Biochemist: How does a nanobody grip a site where exposed aromatic rings lie among charged side chains? That is the problem posed by YejG, an uncharacterized protein from Escherichia coli O6:H1.

The target sequence is: MTSLQLSIVHRLPQNYRWSAGFAGSKVEPIPQNGPCGDNSLVALKLLSPDGDNAWSVMYKLSQALSDIEVPCSVLECEGEPCLFVNRQDEFAATCRLKNFGVAIAEPFSNYNPF

The starting nanobody is: EVQLVESGGGVVQPGRSLRLSCAASGFSISSYSMHWVRQAPGKGLEWIGNIFSSGSTRYNPSLKSLVTISRDDSTNTLYLQMNSLRAEDTAIYYCARAGFIFLGGDYWGKGTLVTVSS

The two are predicted to dock like this:
């Protein structure tokens, strides 16, 4: 049995965008306090990575998002897999992952009915 | 202070339609992506869809044929129209304003219960 329902992801504080001409395959960071438009990407990372298992988990999460037509990509970020989702889809993606039993780590959120 | 208050829930017969409302205060709903989410008894959250600040909508493909999201900017109210309701649509329905990572988390209403039952 997979351990998806025990997986914890967190949203990285860095925002990204697709590098020009490389949508879906290459990202670049957006400077701090730079514009966060519809093109910006959110990066999700496993808190408890397990080497090769980390990539397998992230591909399974990307499948879950693709099933509800949320575009996403699994790309290497600092040697580990990250799941990139458009900022405008972050909420839908979060709900979908929680539906699969994935926990989303929030630094100090006091507003979460769940 | 940001507040979201859902209403319009209740008991409804299968096959009927129901419109839920979400009254927003403390911000303009036309400036944010507004979402509907539901949670059936014993299940996880299910994203229904959203309306972007532009007015464009997006829906969960599994629900797309059953729901329509709209808003009325003059009353600052978000709507969820649900058609051809089934027993599996029984859930607590929430509206939410998506947060920005930099500015903090999401805001949610308390929810409104919809029970589809004969």
């Amino acid at each position: 049995m997979t351990s998806l329902q025990l997986s914890i992801v967190h949203r990285l504080p860095q925002n990204y965008r697709w590098s020009a001409g490389f949508a879906g395959s290459k990202v670049e960071p957006i400077p701090q306090n730079g514009p966060c438009g519809d093109n910006s990407l959110v990066a999700l990372k496993l808190l408890s990575p397990d080497g090769d298992n980390a990539w397998s988990v992230m591909y399974k999460l990307s499948q879950a998002l693709s099933d509800i037509e949320v575009p996403c990509s699994v790309l290497e970020c600092e040697g580990e897999p990250c799941l990139f989702v458009n900022r405008q889809d972050e909420f839908a993606a979060t709900c979908r992952l929680k539906n699969f039993g994935v926990a989303i780590a929030e630094p100090f959120s006091n507003y979460n009915p769940f | 202070e940001v507040q979201l208050v859902e209403s319009g829930g209740g008991v409804v017969q299968p096959g009927r339609s129901l419109r839920l409302s979400c009254a927003a205060s403390g911000f303009s709903i036309s400036s944010y992506s507004m979402h509907w989410v539901r949670q059936a008894p014993g299940k996880g959250l299910e994203w229904i869809g959203n309306i972007f600040s532009s007015g464009s909508t997006r829906y969960n493909p599994s629900l797309k044929s059953l729901v329509t999201i709209s808003r009325d900017d003059s009353t600052n109210t978000l709507y969820l129209q649900m058609n051809s309701l089934r027993a599996e649509d029984t859930a607590i329905y929430y509206c939410a304003r998506a947060g920005f990572i930099f500015l903090g988390g999401d805001y949610w209403g308390k929810g409104t219960l919809v029970t589809v039952s004969s």

Structural biologist: It has to cover the rings while leaving the charges partners or water. Initially, binder His35, Val37, Trp47 and Trp108 help surround target Phe91, and binder Arg58 forms a salt bridge with target Asp89. Numbering runs sequentially along each chain, following no antibody scheme. All structures and outcomes here come from computation, not experiment.

Biochemist: Is H35M+F100R+Y107E a gain or a loss for binding?

Structural biologist: A predicted loss, so the start remains our reference, the best design so far. Binder His35, Phe100 and Tyr107 originally rest against target Phe91, Arg87 and Tyr111, respectively. The candidate cannot be placed reliably. Arginine may repel target Arg87, but any of the swaps could be responsible.

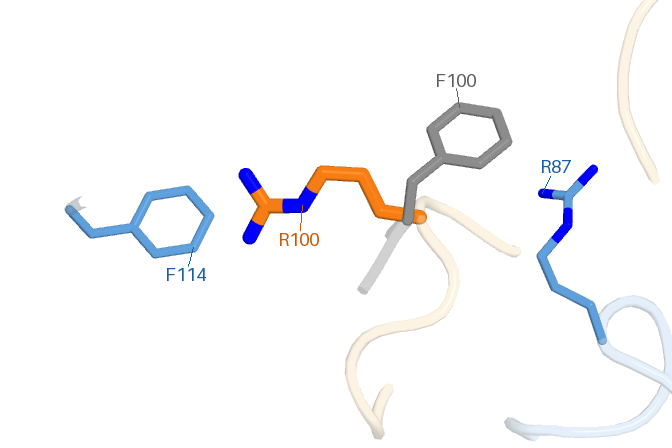
F100R is shown with target Arg87 and Phe114, with the old side chain gray, the new one orange and target residues blue. In every panel, a dashed line is a polar contact in that particular model; only those that persist from model to model count as bonds in the text.

Biochemist: If S31D+D106S were built, would it beat the reference?

Structural biologist: Yes, by the predictions, and both swaps carry forward. Binder position 31, in CDR1, has no lasting target contact either way, while position 106, in CDR3, stays against target Phe91. Removing a charge beside that ring might help, but the contacts do not settle it.

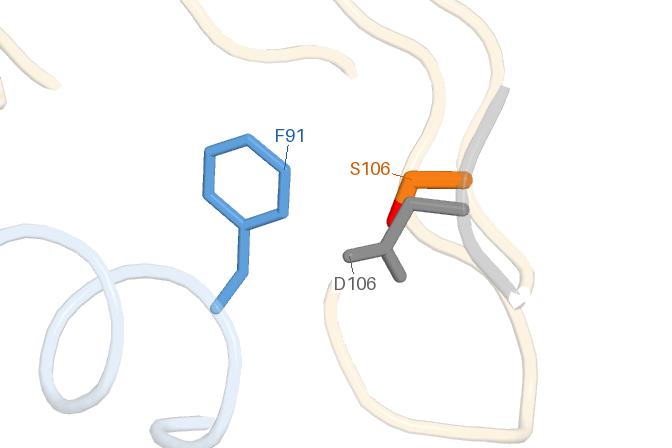
D106S is shown with target Phe91.

Biochemist: Describe how L103G+S106D binds compared with the reference.

Structural biologist: About equally in the model, so neither swap stays. Binder Leu103 has no stable contact, whereas glycine grazes several target residues, including Glu90 and Glu106. Binder position 106 still meets target Phe91, but binder Phe100 leaves target Arg87. Small effects may cancel.

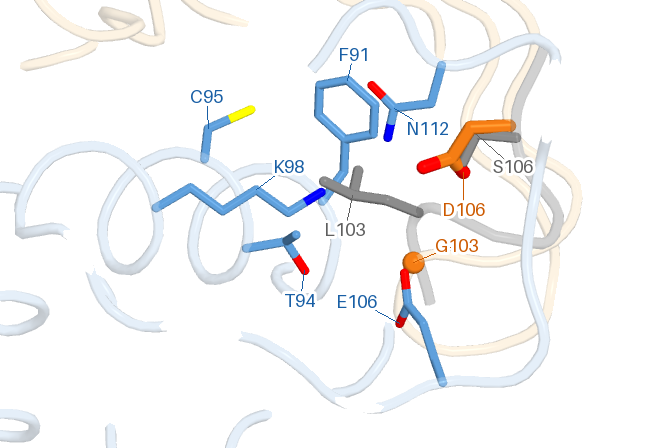
L103G+S106D is shown with target residues including Phe91, Thr94 and Glu106.

Biochemist: Would F100Y bind more weakly or more strongly?

Structural biologist: Slightly more strongly, as computed, making it the reference. The binder's ring still lies against target Arg87, and a backbone hydrogen bond to that residue appears. Tyrosine plausibly preserves the flat face that suits arginine while adding a polar edge.

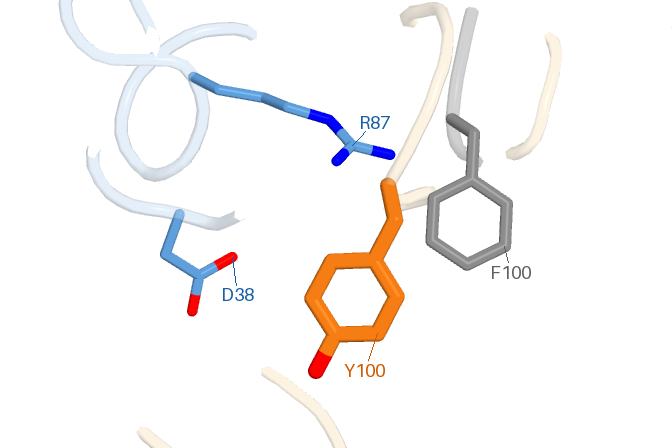
F100Y is shown with target Asp38 and Arg87.

Biochemist: For S28T+F102Y+L103G, which way does binding move?

Structural biologist: Slightly upward in the prediction, and all three swaps are kept. Binder Phe102 leans on target Arg11; tyrosine also hydrogen-bonds to that residue's backbone and reaches target Leu12, Pro13 and Pro107. Binder Ile101 gains contact with target Arg11 and Glu90, including a backbone hydrogen bond to Glu90, and binder Tyr100 now bonds to target Asp38. Binder positions 28 and 103 make no steady contact before or after. Glycine may let CDR3 settle, but no swap earns sole credit.

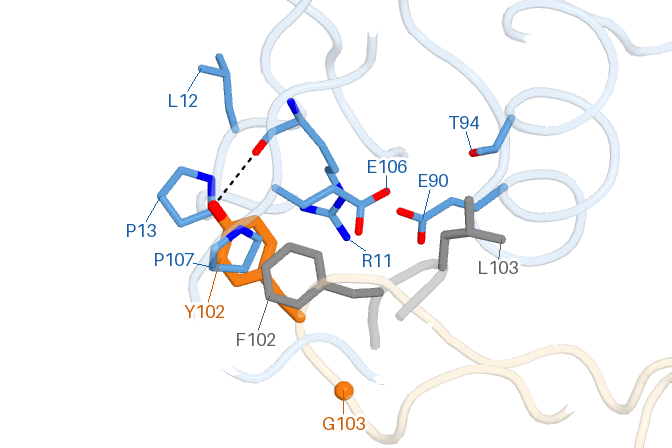
F102Y+L103G is shown with target residues including Arg11, Leu12, Pro13 and Pro107.

Biochemist: Does R58N+I101H+Y102D count as a gain or a loss?

Structural biologist: A large predicted loss, with no dependable binding geometry. The swaps remove the binder's salt-bridge partner for target Asp89 and both side chains lying against target Arg11. Losing these supports together probably outweighs anything the polar replacements offer.

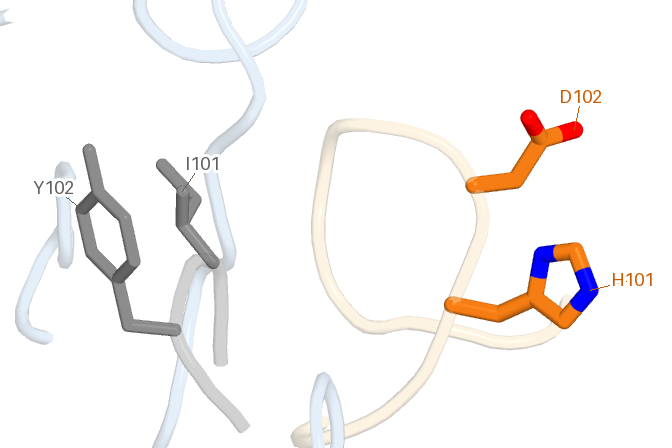
I101H+Y102D is shown with the old binder laid onto the new pose and no target residue close enough to draw.

Biochemist: Would Y100F+Y102F+G105F outdo the reference?

Structural biologist: No, it is expected to fall far short, and its position on the target is uncertain. Phenylalanines lack the hydroxyls that binder Tyr100 and Tyr102 offer to target Asp38 and the Arg11 backbone. Binder Gly105 only brushes target Tyr111, and a bulky ring there may distort CDR3.

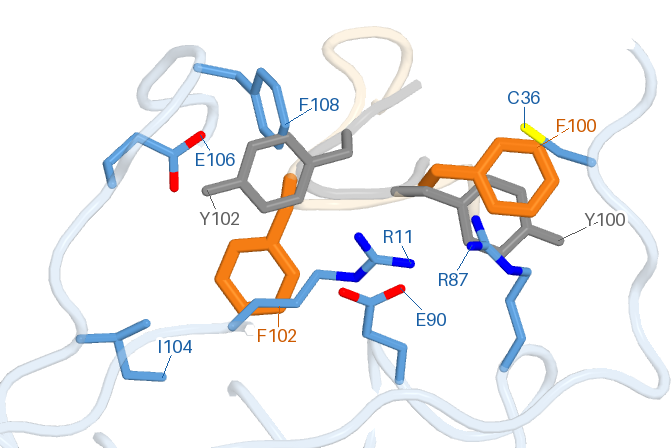
Y100F+Y102F is shown with target residues including Arg11, Arg87 and Glu90.

Biochemist: How does S33N+Y100H+Y102F compare?

Structural biologist: It is modelled as binding more weakly than the reference, in a shifted pose. Binder His100 lacks tyrosine's bond to target Asp38 and merely skims Arg87. Binder Phe102 loses hold of the target's Arg11 patch, and binder Ile101 loses its bond to target Glu90. Binder Asn33 grazes target Gln88, where serine had no steady contact, but this and other new contacts apparently cannot compensate.

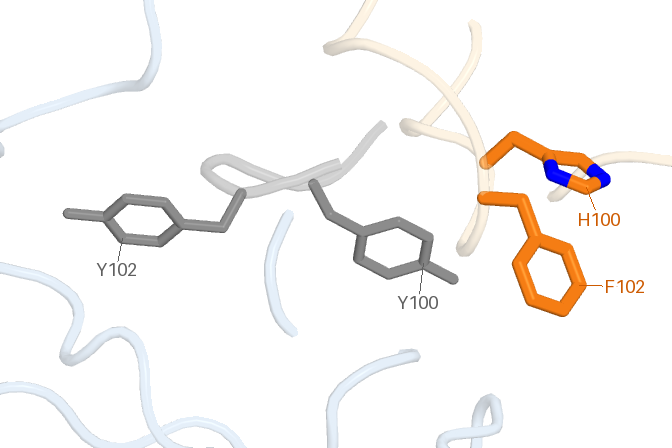
Y100H+Y102F is shown with the old binder overlaid on the new pose and no target residue within drawing distance.

Biochemist: Would S106D alone be weaker or stronger?

Structural biologist: Neither; predicted binding is roughly equal, so serine stays. The pose moves, and binder position 106 trades contact with target Phe91 for a backbone-to-backbone hydrogen bond with target Tyr111. Gains and losses elsewhere seem to balance.

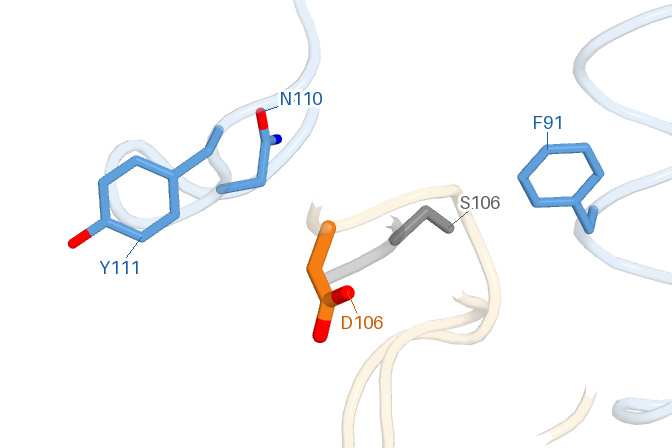
S106D is shown with target Phe91, Asn110 and Tyr111.

Biochemist: In which direction does D31S move binding?

Structural biologist: There is no clear computed change, so aspartate stays. Neither residue at binder position 31 holds onto the target. Reversing either S31D or D106S alone thus costs little in this reference, leaving their earlier joint gain unexplained.

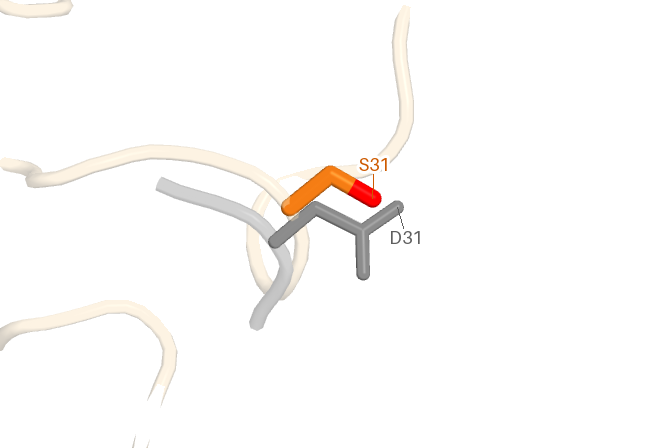
D31S is shown with no target residue near enough to draw.

Biochemist: Is A98Y+Y102W a gain or a loss?

Structural biologist: A large loss, the model suggests. Binder Ala98 touches target Phe91; tyrosine keeps that contact and hydrogen-bonds to target Glu90. Binder Trp102 also bonds to Glu90, giving up the bond to target Arg11's backbone. The pose shifts, and binder Ile101 parts from both Arg11 and Glu90. The larger rings may displace a better arrangement despite making new bonds.

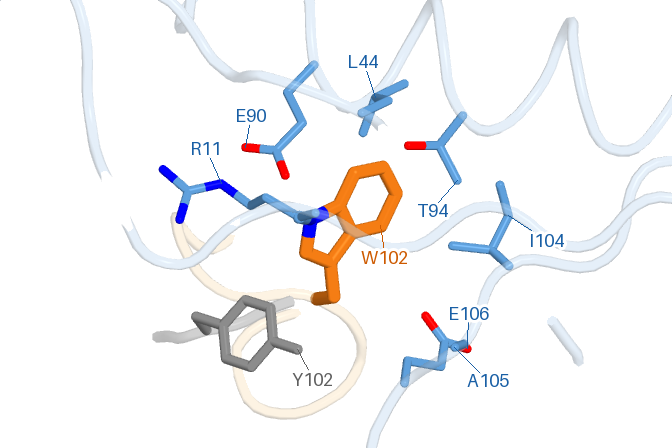
Y102W is shown with target residues including Arg11, Glu90 and Ile104, with the old binder laid onto the new pose.

Biochemist: Assuming G105L were built, would it beat the reference?

Structural biologist: No, its predicted binding is far weaker. Leucine presses against target Tyr111, which glycine only brushes. However, binder Ile101 loses its packing and hydrogen bond with target Glu90, and binder Ser106 leaves target Phe91. Glycine probably permits a loop shape that leucine cannot adopt.

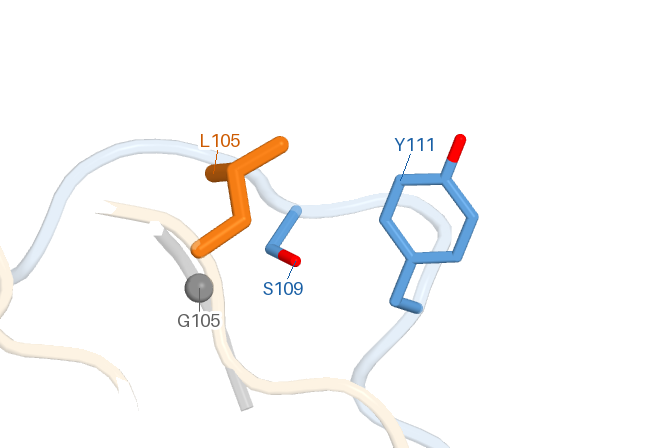
G105L is shown with target Ser109 and Tyr111.

Biochemist: Describe the binding of H35F+Y100K+S106F against the reference.

Structural biologist: It is predicted to be much weaker, and no trustworthy pose emerges. Binder His35 and Ser106 already touch target Phe91, so phenylalanines could crowd it. Lysine replaces the tyrosine linking target Asp38 and Arg87, and might repel the arginine. These possible causes cannot be separated.

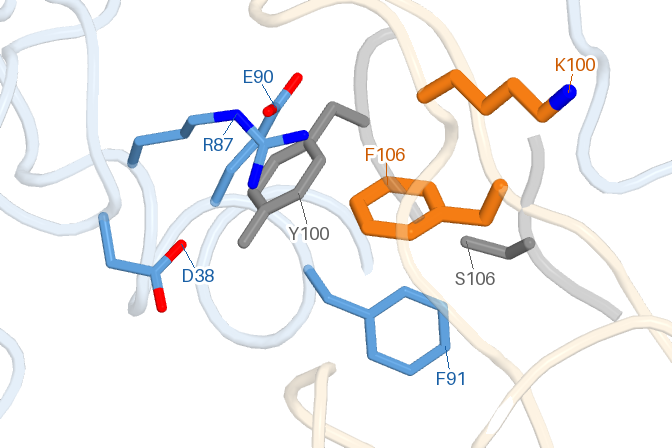
Y100K+S106F is shown with target Asp38, Arg87, Glu90 and Phe91.

Biochemist: Would R58K+Y100F+G105N be weaker or stronger?

Structural biologist: Weaker, as computed. Binder Lys58 keeps the salt bridge to target Asp89 and adds a bond to the Glu69 backbone. Binder Phe100 retains target Arg87 but loses Asp38, while binder Asn105 meets target Ser109 instead of Tyr111. Binder Ile101 and Tyr102 lose their hydrogen bonds, perhaps again because replacing glycine disturbs the loop.

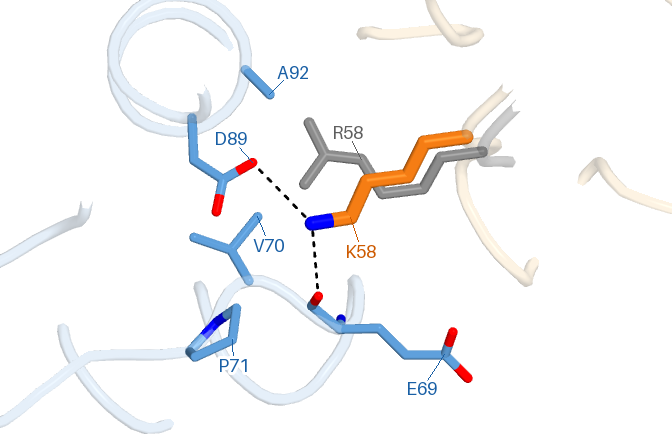
R58K is shown with target residues including Glu69 and Asp89.

Biochemist: Which candidate is best overall?

Structural biologist: The one carrying S28T+S31D+F100Y+F102Y+L103G+D106S. It is predicted to bind far better than the start, with moderate confidence in its interface.

Its sequence is: EVQLVESGGGVVQPGRSLRLSCAASGFTISDYSMHWVRQAPGKGLEWIGNIFSSGSTRYNPSLKSLVTISRDDSTNTLYLQMNSLRAEDTAIYYCARAGYIYGGGSYWGKGTLVTVSS

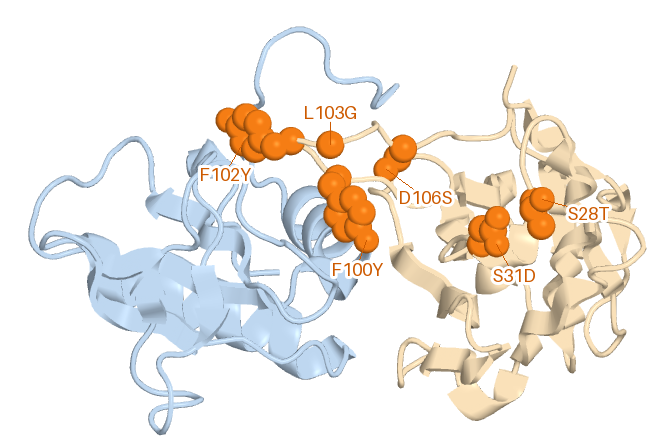
The whole final complex shows the target in pale blue, the binder in pale orange and side chains differing from the start as orange spheres.

Biochemist: What does this target want from a binder?

Structural biologist: The predictions favor a largely nonpolar cradle for target Phe91, built from binder His35, Val37, Trp47 and Trp108 with small Ala96 and Ala98. Binder Leu45 and Tyr94 cover target Phe114, and a positive side chain at binder position 58 pairs with target Asp89.

In the binder's CDR3, they favor Tyr100 against target Arg87, Ile101 against target Glu90, Tyr102 along the target's Arg11 patch, and glycine at 105. Single swaps support the choices at 100 and 105; those at 101 and 102 rest on contacts and combined swaps. Binder positions 31 and 106 each tolerate serine or aspartate.

They disfavor bulk at binder position 105 and, less certainly, charge at 100 or larger rings at 98 and 102. An added contact seems a poor trade when it pulls binder Ile101 away from target Glu90.